# Fitting a nanobody to a bacterial nucleotidyltransferase domain

The surface covered by the nanobody was a helix bearing both hydrophobic and charged side chains, together with neighbouring loops and a short strand, in a region rich in aspartate. It belonged to a nucleotidyltransferase domain-containing protein from a Planctomycetota bacterium. All structures and changes in binding described here were predicted by computation, not measured.

Target sequence: MVSLDRLPDLLHRELASAFPNRRLLGAWLYGSHATGRARADSDVDVAILFDGPLDPVTLFDTGCRLAAELGVPVDLVDLRRAGGLLRVEATQRGRALVPPTVEADYFITHAVADHAAFAGNRRAATAAMQEKFSAR

Starting nanobody: QVQLVESGGGLVQAGGSLRLSCAASGYTVENNPNGWYRQAPGKERELVAGIKRRNGTTYYADSVKGRFTISRDNAKNTVYLQMNSLKPEDTAVYYCAAYIVRGNSRQYWGQGTQVTVSS

In silico complex, binder last:
Amino acid sequence: MVSLDRLPDLLHRELASAFPNRRLLGAWLYGSHATGRARADSDVDVAILFDGPLDPVTLFDTGCRLAAELGVPVDLVDLRRAGGLLRVEATQRGRALVPPTVEADYFITHAVADHAAFAGNRRAATAAMQEKFSAR
Amino acid sequence: QVQLVESGGGLVQAGGSLRLSCAASGYTVENNPNGWYRQAPGKERELVAGIKRRNGTTYYADSVKGRFTISRDNAKNTVYLQMNSLKPEDTAVYYCAAYIVRGNSRQYWGQGTQVTVSS
Repeated sequence: MVSLDRLPDLLHRELASAFPNRRLLGAWLYGSHATGRARADSDVDVAILFDGPLDPVTLFDTGCRLAAELGVPVDLVDLRRAGGLLRVEATQRGRALVPPTVEADYFITHAVADHAAFAGNRRAATAAMQEKFSAR
Repeated sequence: QVQLVESGGGLVQAGGSLRLSCAASGYTVENNPNGWYRQAPGKERELVAGIKRRNGTTYYADSVKGRFTISRDNAKNTVYLQMNSLKPEDTAVYYCAAYIVRGNSRQYWGQGTQVTVSS
């Protein structure tokens, strides 16, 4: 198991350098590293929310720099460009890497509601929203 | 020892195509992210295409999106850049790069291959 103690500080520093004109609203560790099921070669999956969409090539390069510093593979995903399933997975089943902002909570609430309304699964969306707000 | 050797550059007319190859050794292209950079005279080196480890998700700069395709052949341990609809502004030295999570260096480069697009 690789240690991720350095991840929040390195993430903040590298994201601020890569996107100096954007404001970070939230970041979540998700996937196998969040559930404790990571293998030695598993990616560290991190979902990122800024106050606007991010340039994908710049985000790819930032993930590569983080991977080199941490000594483990890193995958960064922009939640504004992600589909509804990933938005819900990262924010509801993931672990926050920075203190959540009010704007992040607003984004999450709408992402959960939009996903449930489109999929016709009101019970799942209600449970996800309730679980998220309770876990805060 | 990580080595990256580019080939496939040359002179081509505008609108033409070239395929660049990057033969890698000392690491596996499947298990590490790879990218193609370019540097025109008097300009800074820029990342034009990247490919993730394992799942092979690709990323492109706006200036090349729709015209360039990065790919890899895991059996040959080689990364490719297919360049279509070439423009004179694509003229540059193209470098293959790898981001290796092991060792002391974060990024390794090839020697570069010249691409020249004439009007």

Residues are numbered sequentially along each chain, without an antibody numbering scheme. Every mutation was made in the nanobody, and each mutant was built from and compared with the baseline, the best design up to that point.

## 1. Positions 53, 54 and 101

Changing arginine 53 to isoleucine, arginine 54 to tyrosine and valine 101 to leucine brought a large predicted loss. The CDR2 arginines had formed salt bridges with the target's Asp43 and Asp41, while Val101 in CDR3 lay against its Ala67, Gly71 and Val72. The mutant had no reliable pose. Removing positive charge beside an acidic loop is a plausible cause, though no mutation was tested alone.

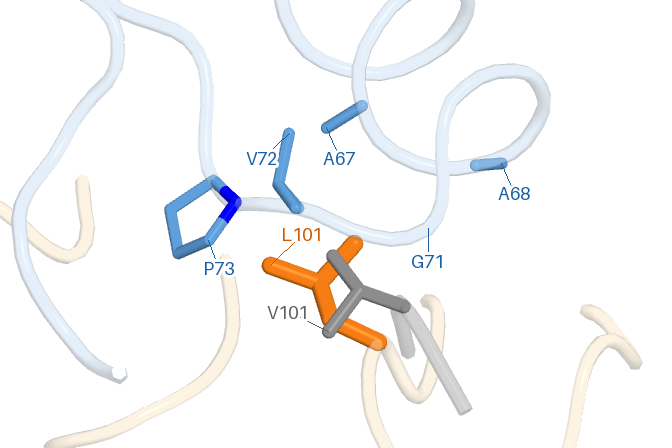
Valine 101 to leucine, overlaid on the earlier pose, with the old side chain gray, the new one orange and target residues Ala67, Ala68 and Gly71 to Pro73 blue. In every panel, a dashed line is a polar contact in that particular model; only those that persist from model to model count as bonds in the text.

## 2. Position 99

With tyrosine 99 changed to isoleucine, the design ranked worse. This CDR3 tyrosine had hydrogen-bonded to the target's Asp61 and rested on Cys64. Isoleucine cannot make that bond, which may have mattered here, but the mutant's placement was too uncertain to tell.

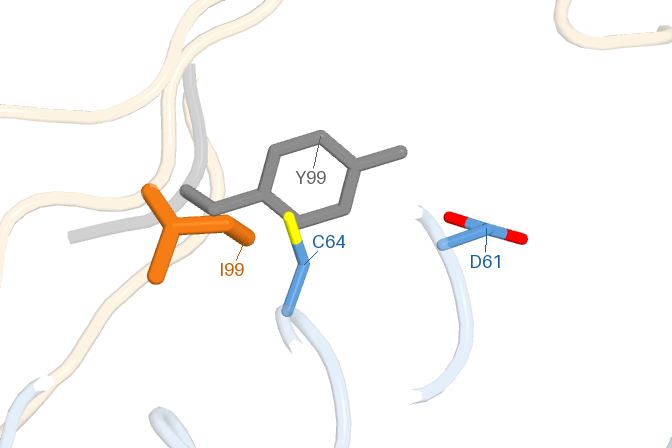
Tyrosine 99 to isoleucine, with target Asp61 and Cys64.

## 3. Position 34

Mutating asparagine 34 to leucine weakened the modelled interaction and left the pose in doubt. This CDR1 residue had only grazed the target's Phe60, so its contacts did not explain the loss.

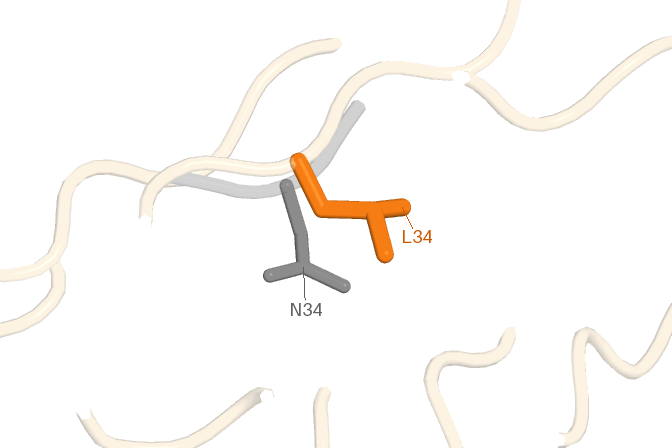
Asparagine 34 to leucine, with no target residue near enough to draw.

## 4. Position 50

The mutant with glycine 50 changed to isoleucine ranked far worse. The glycine, in CDR2, had just reached the target's Phe60. No dependable pose emerged, perhaps because a branched side chain filled space that the target's ring needed.

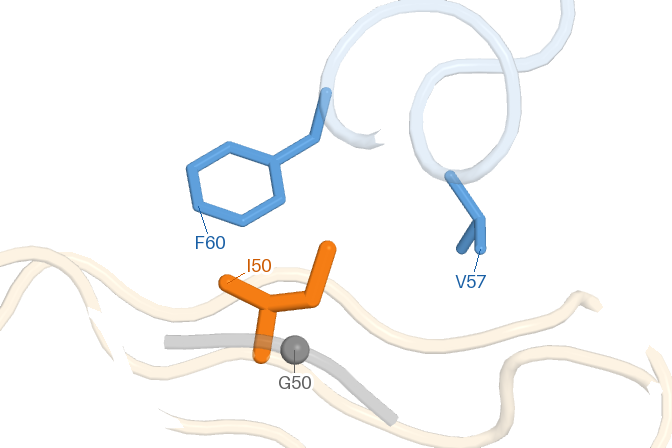
Glycine 50 to isoleucine, with target Val57 and Phe60.

## 5. Position 33

Changing proline 33 to phenylalanine gave a predicted loss. The compact CDR1 proline had nestled against the target's Phe60 and Cys64. An aromatic ring may have been too large there, although the mutant could not be placed with confidence.

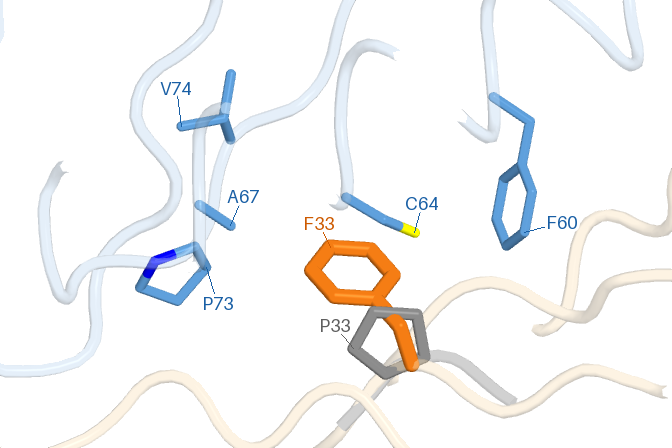
Proline 33 to phenylalanine, with target residues including Phe60 and Cys64.

## 6. Position 101

Trimming valine 101 to alanine left the ranking about the same. Alanine still met the target's Ala67, Gly71 and Val72, suggesting that this patch did not need valine's extra bulk. The starting design remained the baseline.

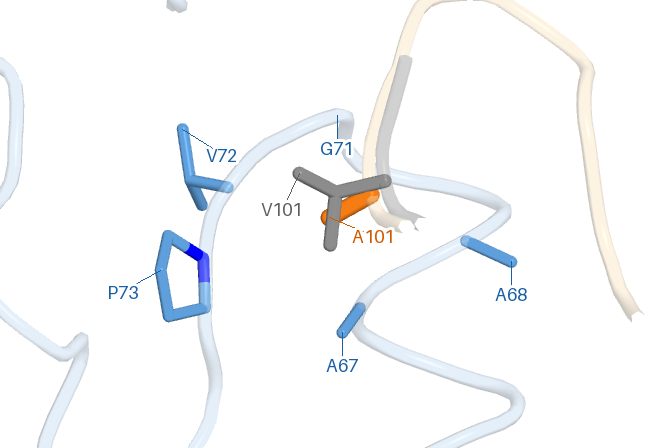
Valine 101 to alanine, with target residues including Ala67, Gly71 and Val72.

## 7. Position 106

Mutating arginine 106 to glycine produced a predicted gain, and the mutant became the baseline. The CDR3 arginine had made no lasting contact, and glycine only brushed the target's Ala68. So little contact hardly explained the gain; the loop may have settled more easily without the long side chain.

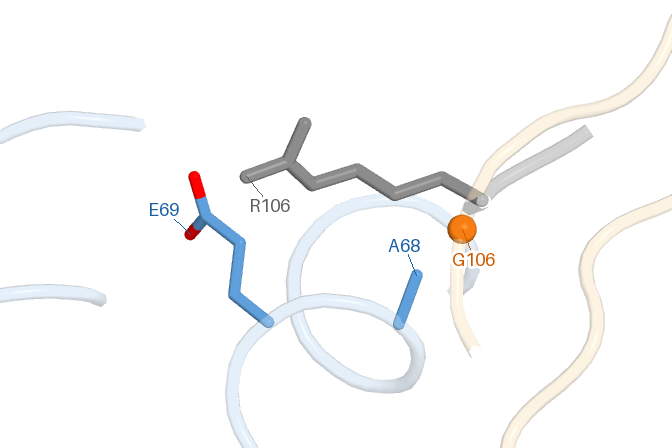
Arginine 106 to glycine, with target Ala68 and Glu69.

## 8. Position 33

When proline 33 was changed to asparagine, the modelled interaction got stronger, and this mutation was kept too. Asparagine preserved the packing on the target's Phe60 and Cys64. Elsewhere, the binder's Tyr37 settled against target Asp61 and its Arg102 gained a backbone-to-backbone hydrogen bond with target Gly71, while its Arg54 lost the salt bridge to Asp41. Freeing the backbone from proline's ring while keeping a modest side chain may have let the nanobody reseat itself.

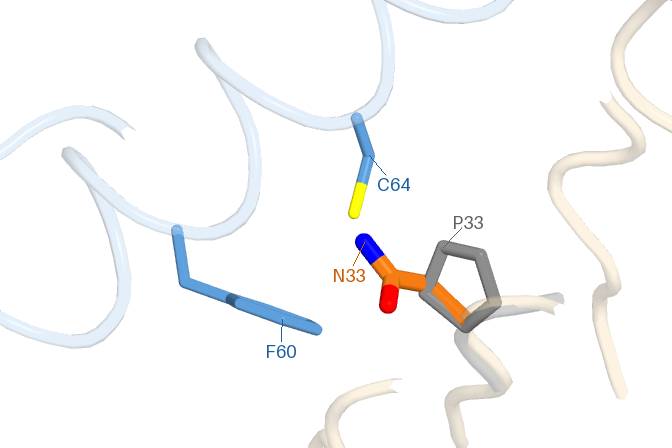
Proline 33 to asparagine, with target Phe60 and Cys64.

## 9. Position 99

Changing tyrosine 99 to arginine caused a large predicted loss. Arginine still lay on the target's Cys64, but neither kept the hydrogen bond to Asp61 nor formed a salt bridge in its place. The binder's Arg102 also lost its backbone bond to target Gly71. A positive charge near an aspartate apparently needs the right geometry to be useful.

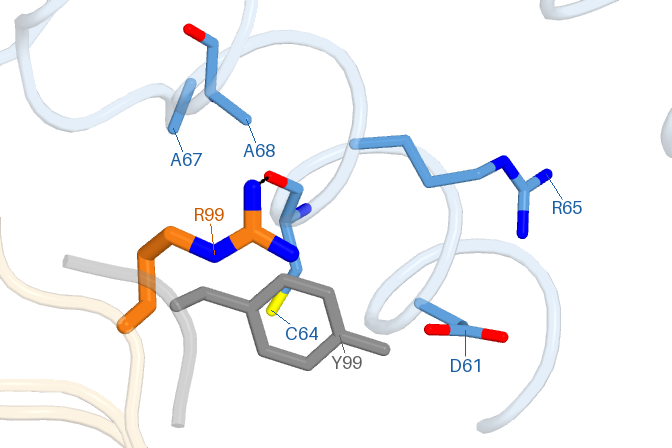
Tyrosine 99 to arginine, with target residues including Asp61, Cys64 and Arg65.

## 10. Positions 99 and 107

Together, tyrosine 99 to isoleucine and glutamine 107 to arginine ranked better and formed the new baseline. Isoleucine stayed on the target's Cys64 but gave up the hydrogen bond to Asp61. Position 107 in CDR3, formerly in faint contact with target Ala68, now made a salt bridge to Asp61, despite the like charge of target Arg65 nearby.

Arg107 may thus have taken over the tyrosine's polar role, which would explain why isoleucine fared differently in mutant 2. However, the baseline had also changed since then, and Arg107 was never tested alone.

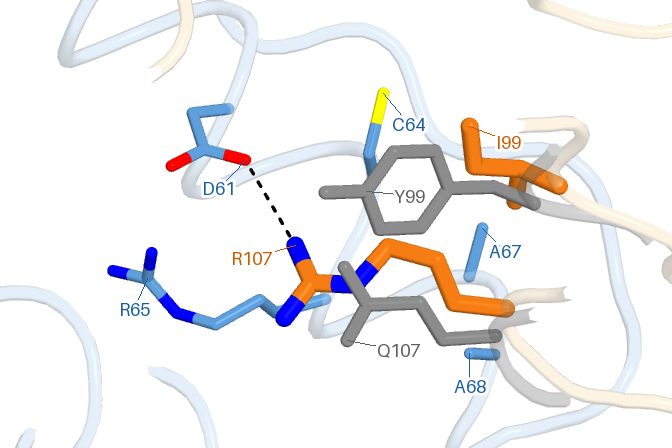
Tyrosine 99 to isoleucine and glutamine 107 to arginine, with target residues including Asp61, Cys64 and Arg65.

## 11. Positions 53 and 59

Changing arginine 53 to glutamine and tyrosine 59 to proline made the modelled interaction much weaker. Position 53 lost its salt bridge to the target's Asp43, its hydrogen bond to the Asp41 backbone and its packing on Pro73. Proline 59, also in CDR2, kept contact with target Pro56 and Phe60 but no longer reached Val57. The binder's Arg54 found salt bridges with target Asp43 and Asp45, evidently without making up the deficit. Either mutation could have been responsible.

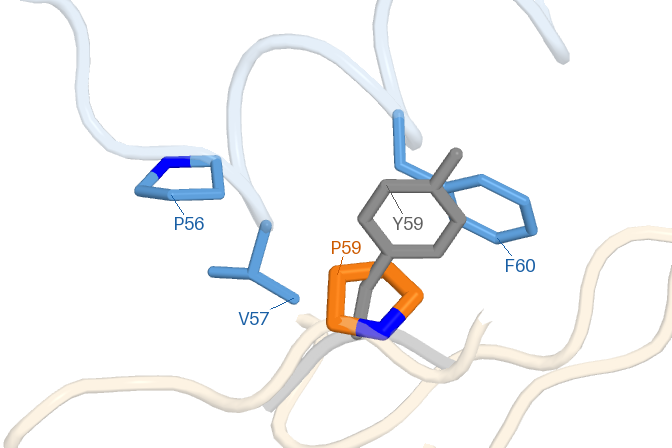
Tyrosine 59 to proline, with target Pro56, Val57 and Phe60.

## 12. Position 105

Mutating serine 105 to proline made little predicted difference. The CDR3 serine had skimmed the target's Ala68 and Gly71, whereas proline sat more firmly on Gly71. That closer fit was not enough to replace the baseline.

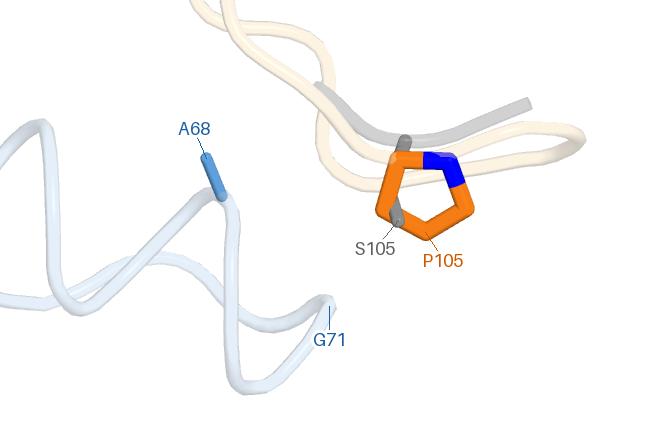
Serine 105 to proline, with target Ala68 and Gly71.

## 13. Positions 33 and 105

The combination of asparagine 33 to valine and serine 105 to valine ranked far worse. Asn33 had packed against the target's Phe60 and Cys64, and Ser105 had lain at the edge of the interface. Valine branches next to the backbone and might have strained either loop, but without a trustworthy pose the cause stayed open.

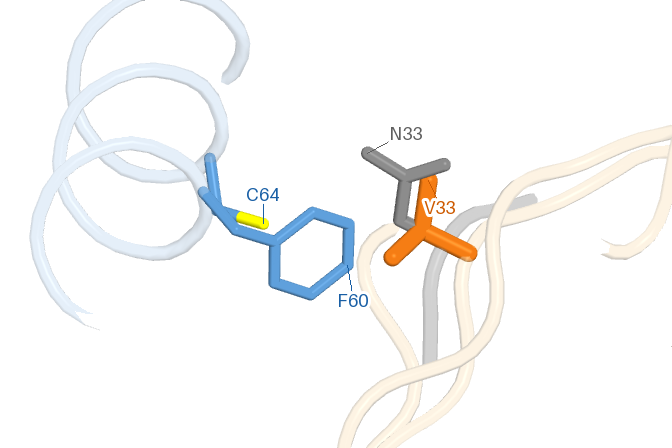
Asparagine 33 to valine, with target Phe60 and Cys64.

## 14. Positions 55, 101 and 105

Changing asparagine 55 to aspartate, valine 101 to threonine and serine 105 to proline yielded a predicted gain, and all three entered the baseline. The binder's position 55, in CDR2, had no stable contact before or after. Threonine, shaped like valine but carrying a hydroxyl, retained the packing on target Ala67, Gly71, Val72 and Pro73, and proline again rested on Gly71. Since proline alone had been neutral, the gain presumably involved the other mutations, but the contacts did not show how.

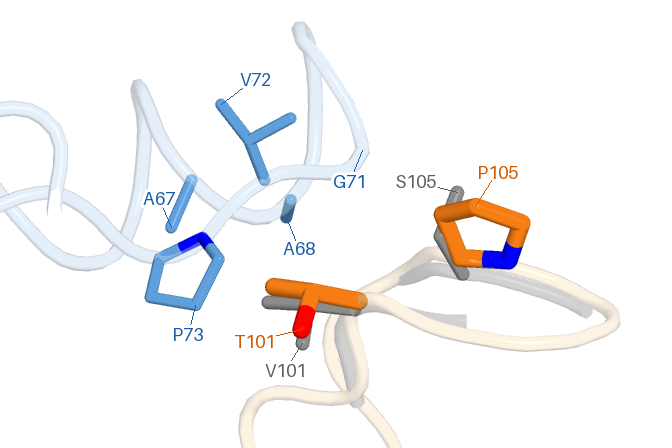
Valine 101 to threonine and serine 105 to proline, with target Ala67, Ala68 and Gly71 to Pro73.

## 15. Positions 99 and 102

With isoleucine 99 to tyrosine and arginine 102 to threonine, the modelled interaction got weaker. Tyrosine kept the contact with the target's Cys64 and regained its hydrogen bond to Asp61, while position 102 lost a marginal contact with target Ala40. The restored bond may have added little with Arg107 already available to Asp61, or the threonine may have been costly.

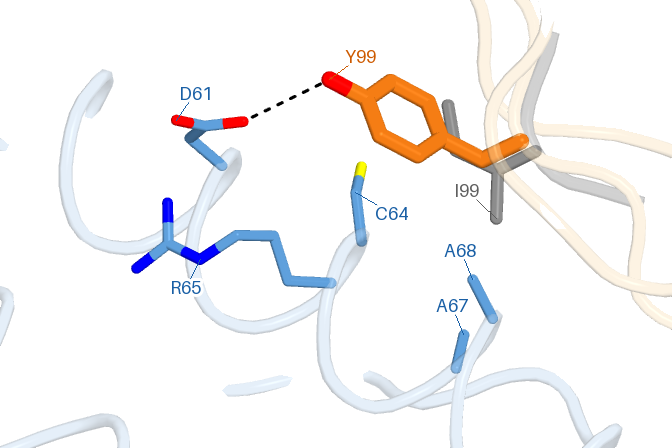
Isoleucine 99 to tyrosine, with target residues including Asp61 and Cys64.

## 16. Positions 34 and 54

Changing asparagine 34 to glutamine and arginine 54 to lysine left the design about level with the baseline, and neither was kept. Glutamine, like asparagine, only grazed the target's Phe60. Arg54 had by now recovered its salt bridge to target Asp41, and lysine preserved it while losing the packing there, suggesting that charge mattered more than shape. The binder's Ile99 also reached target Ala67.

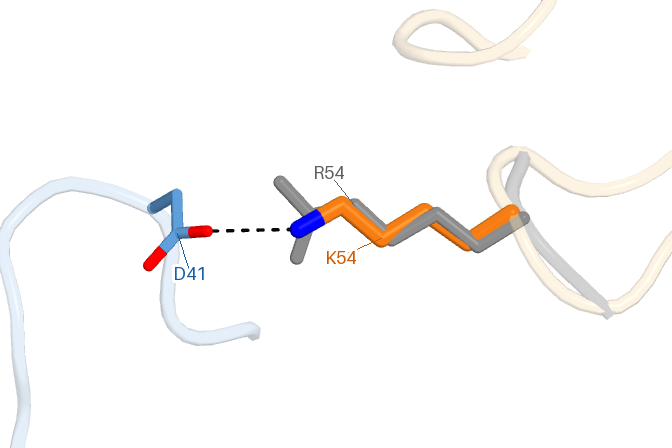
Arginine 54 to lysine, with target Asp41.

## 17. Positions 33, 54 and 101

A large predicted loss followed from asparagine 33 to proline, arginine 54 to lysine and threonine 101 to valine. Positions 33 and 101 kept their target partners, lysine still paired with target Asp41, and the binder's Ile99 gained contact with target Ala68, so the contacts offered little explanation. Lysine had been tolerated in mutant 16, which casts suspicion on the two reversions, particularly as replacing Pro33 with asparagine had helped by itself.

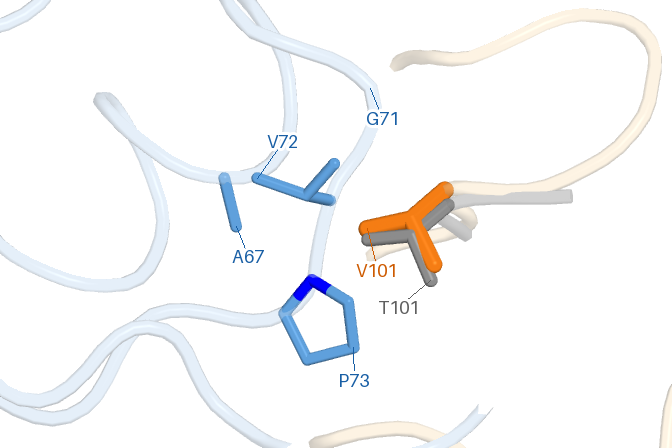
Threonine 101 to valine, with target Ala67, Gly71, Val72 and Pro73.

## 18. Position 99

Shortening isoleucine 99 to valine left the modelled interaction essentially unchanged. Valine touched the target's Ala67 and Ala68 as well as Cys64, but the wider contact brought no advantage, and isoleucine stayed.

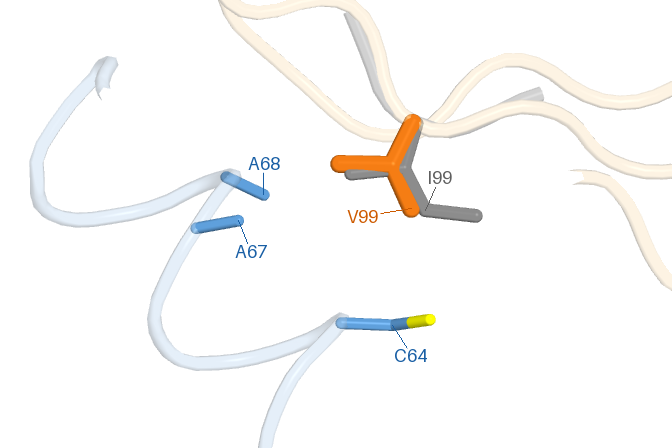
Isoleucine 99 to valine, with target Cys64, Ala67 and Ala68.

## The resulting nanobody

Mutant 14 was the best design overall, ranking far better than the start, with a confidently predicted interface. It carried Asn33, Asp55, Ile99, Thr101, Pro105, Gly106 and Arg107.

Final nanobody: QVQLVESGGGLVQAGGSLRLSCAASGYTVENNNNGWYRQAPGKERELVAGIKRRDGTTYYADSVKGRFTISRDNAKNTVYLQMNSLKPEDTAVYYCAAIITRGNPGRYWGQGTQVTVSS

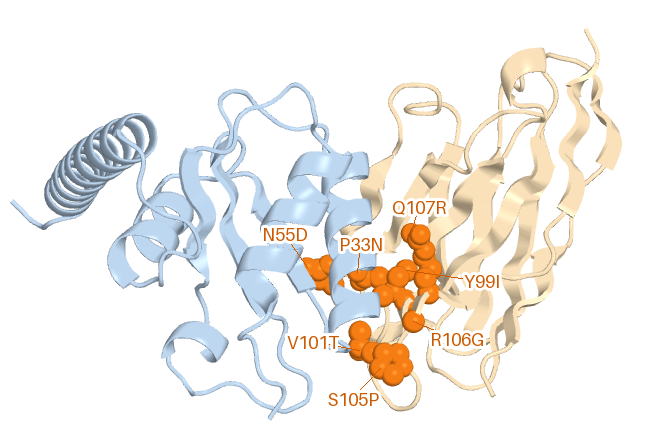
The final complex, with the target pale blue, the nanobody pale orange and side chains that differ from the start as orange spheres.

## What this target wants from a binder

The predictions favored close packing along the target's helix. The binder's Leu47 and Tyr59 covered target Val57 and Phe60, while its Asn33 met Phe60 and Cys64. Position 99 accepted isoleucine or valine over Cys64 with Arg107 present. Beside the Gly71 loop, small side chains suited position 101 and proline was accepted at 105, with glycine preferred to arginine at 106.

They also favored well-placed partners for the target's aspartates: the binder's Lys52 for Asp75, Arg53 for Asp43, arginine or lysine at 54 for Asp41, and Tyr37 and Arg107 for Asp61.

The predictions disfavored phenylalanine or a return to proline at 33, leucine at 34, isoleucine in place of Gly50 and arginine at 99. Both mutants lacking Arg53 ranked far worse, although each carried other mutations. In these models, extra hydrophobic bulk was no substitute for compact packing and properly paired charges.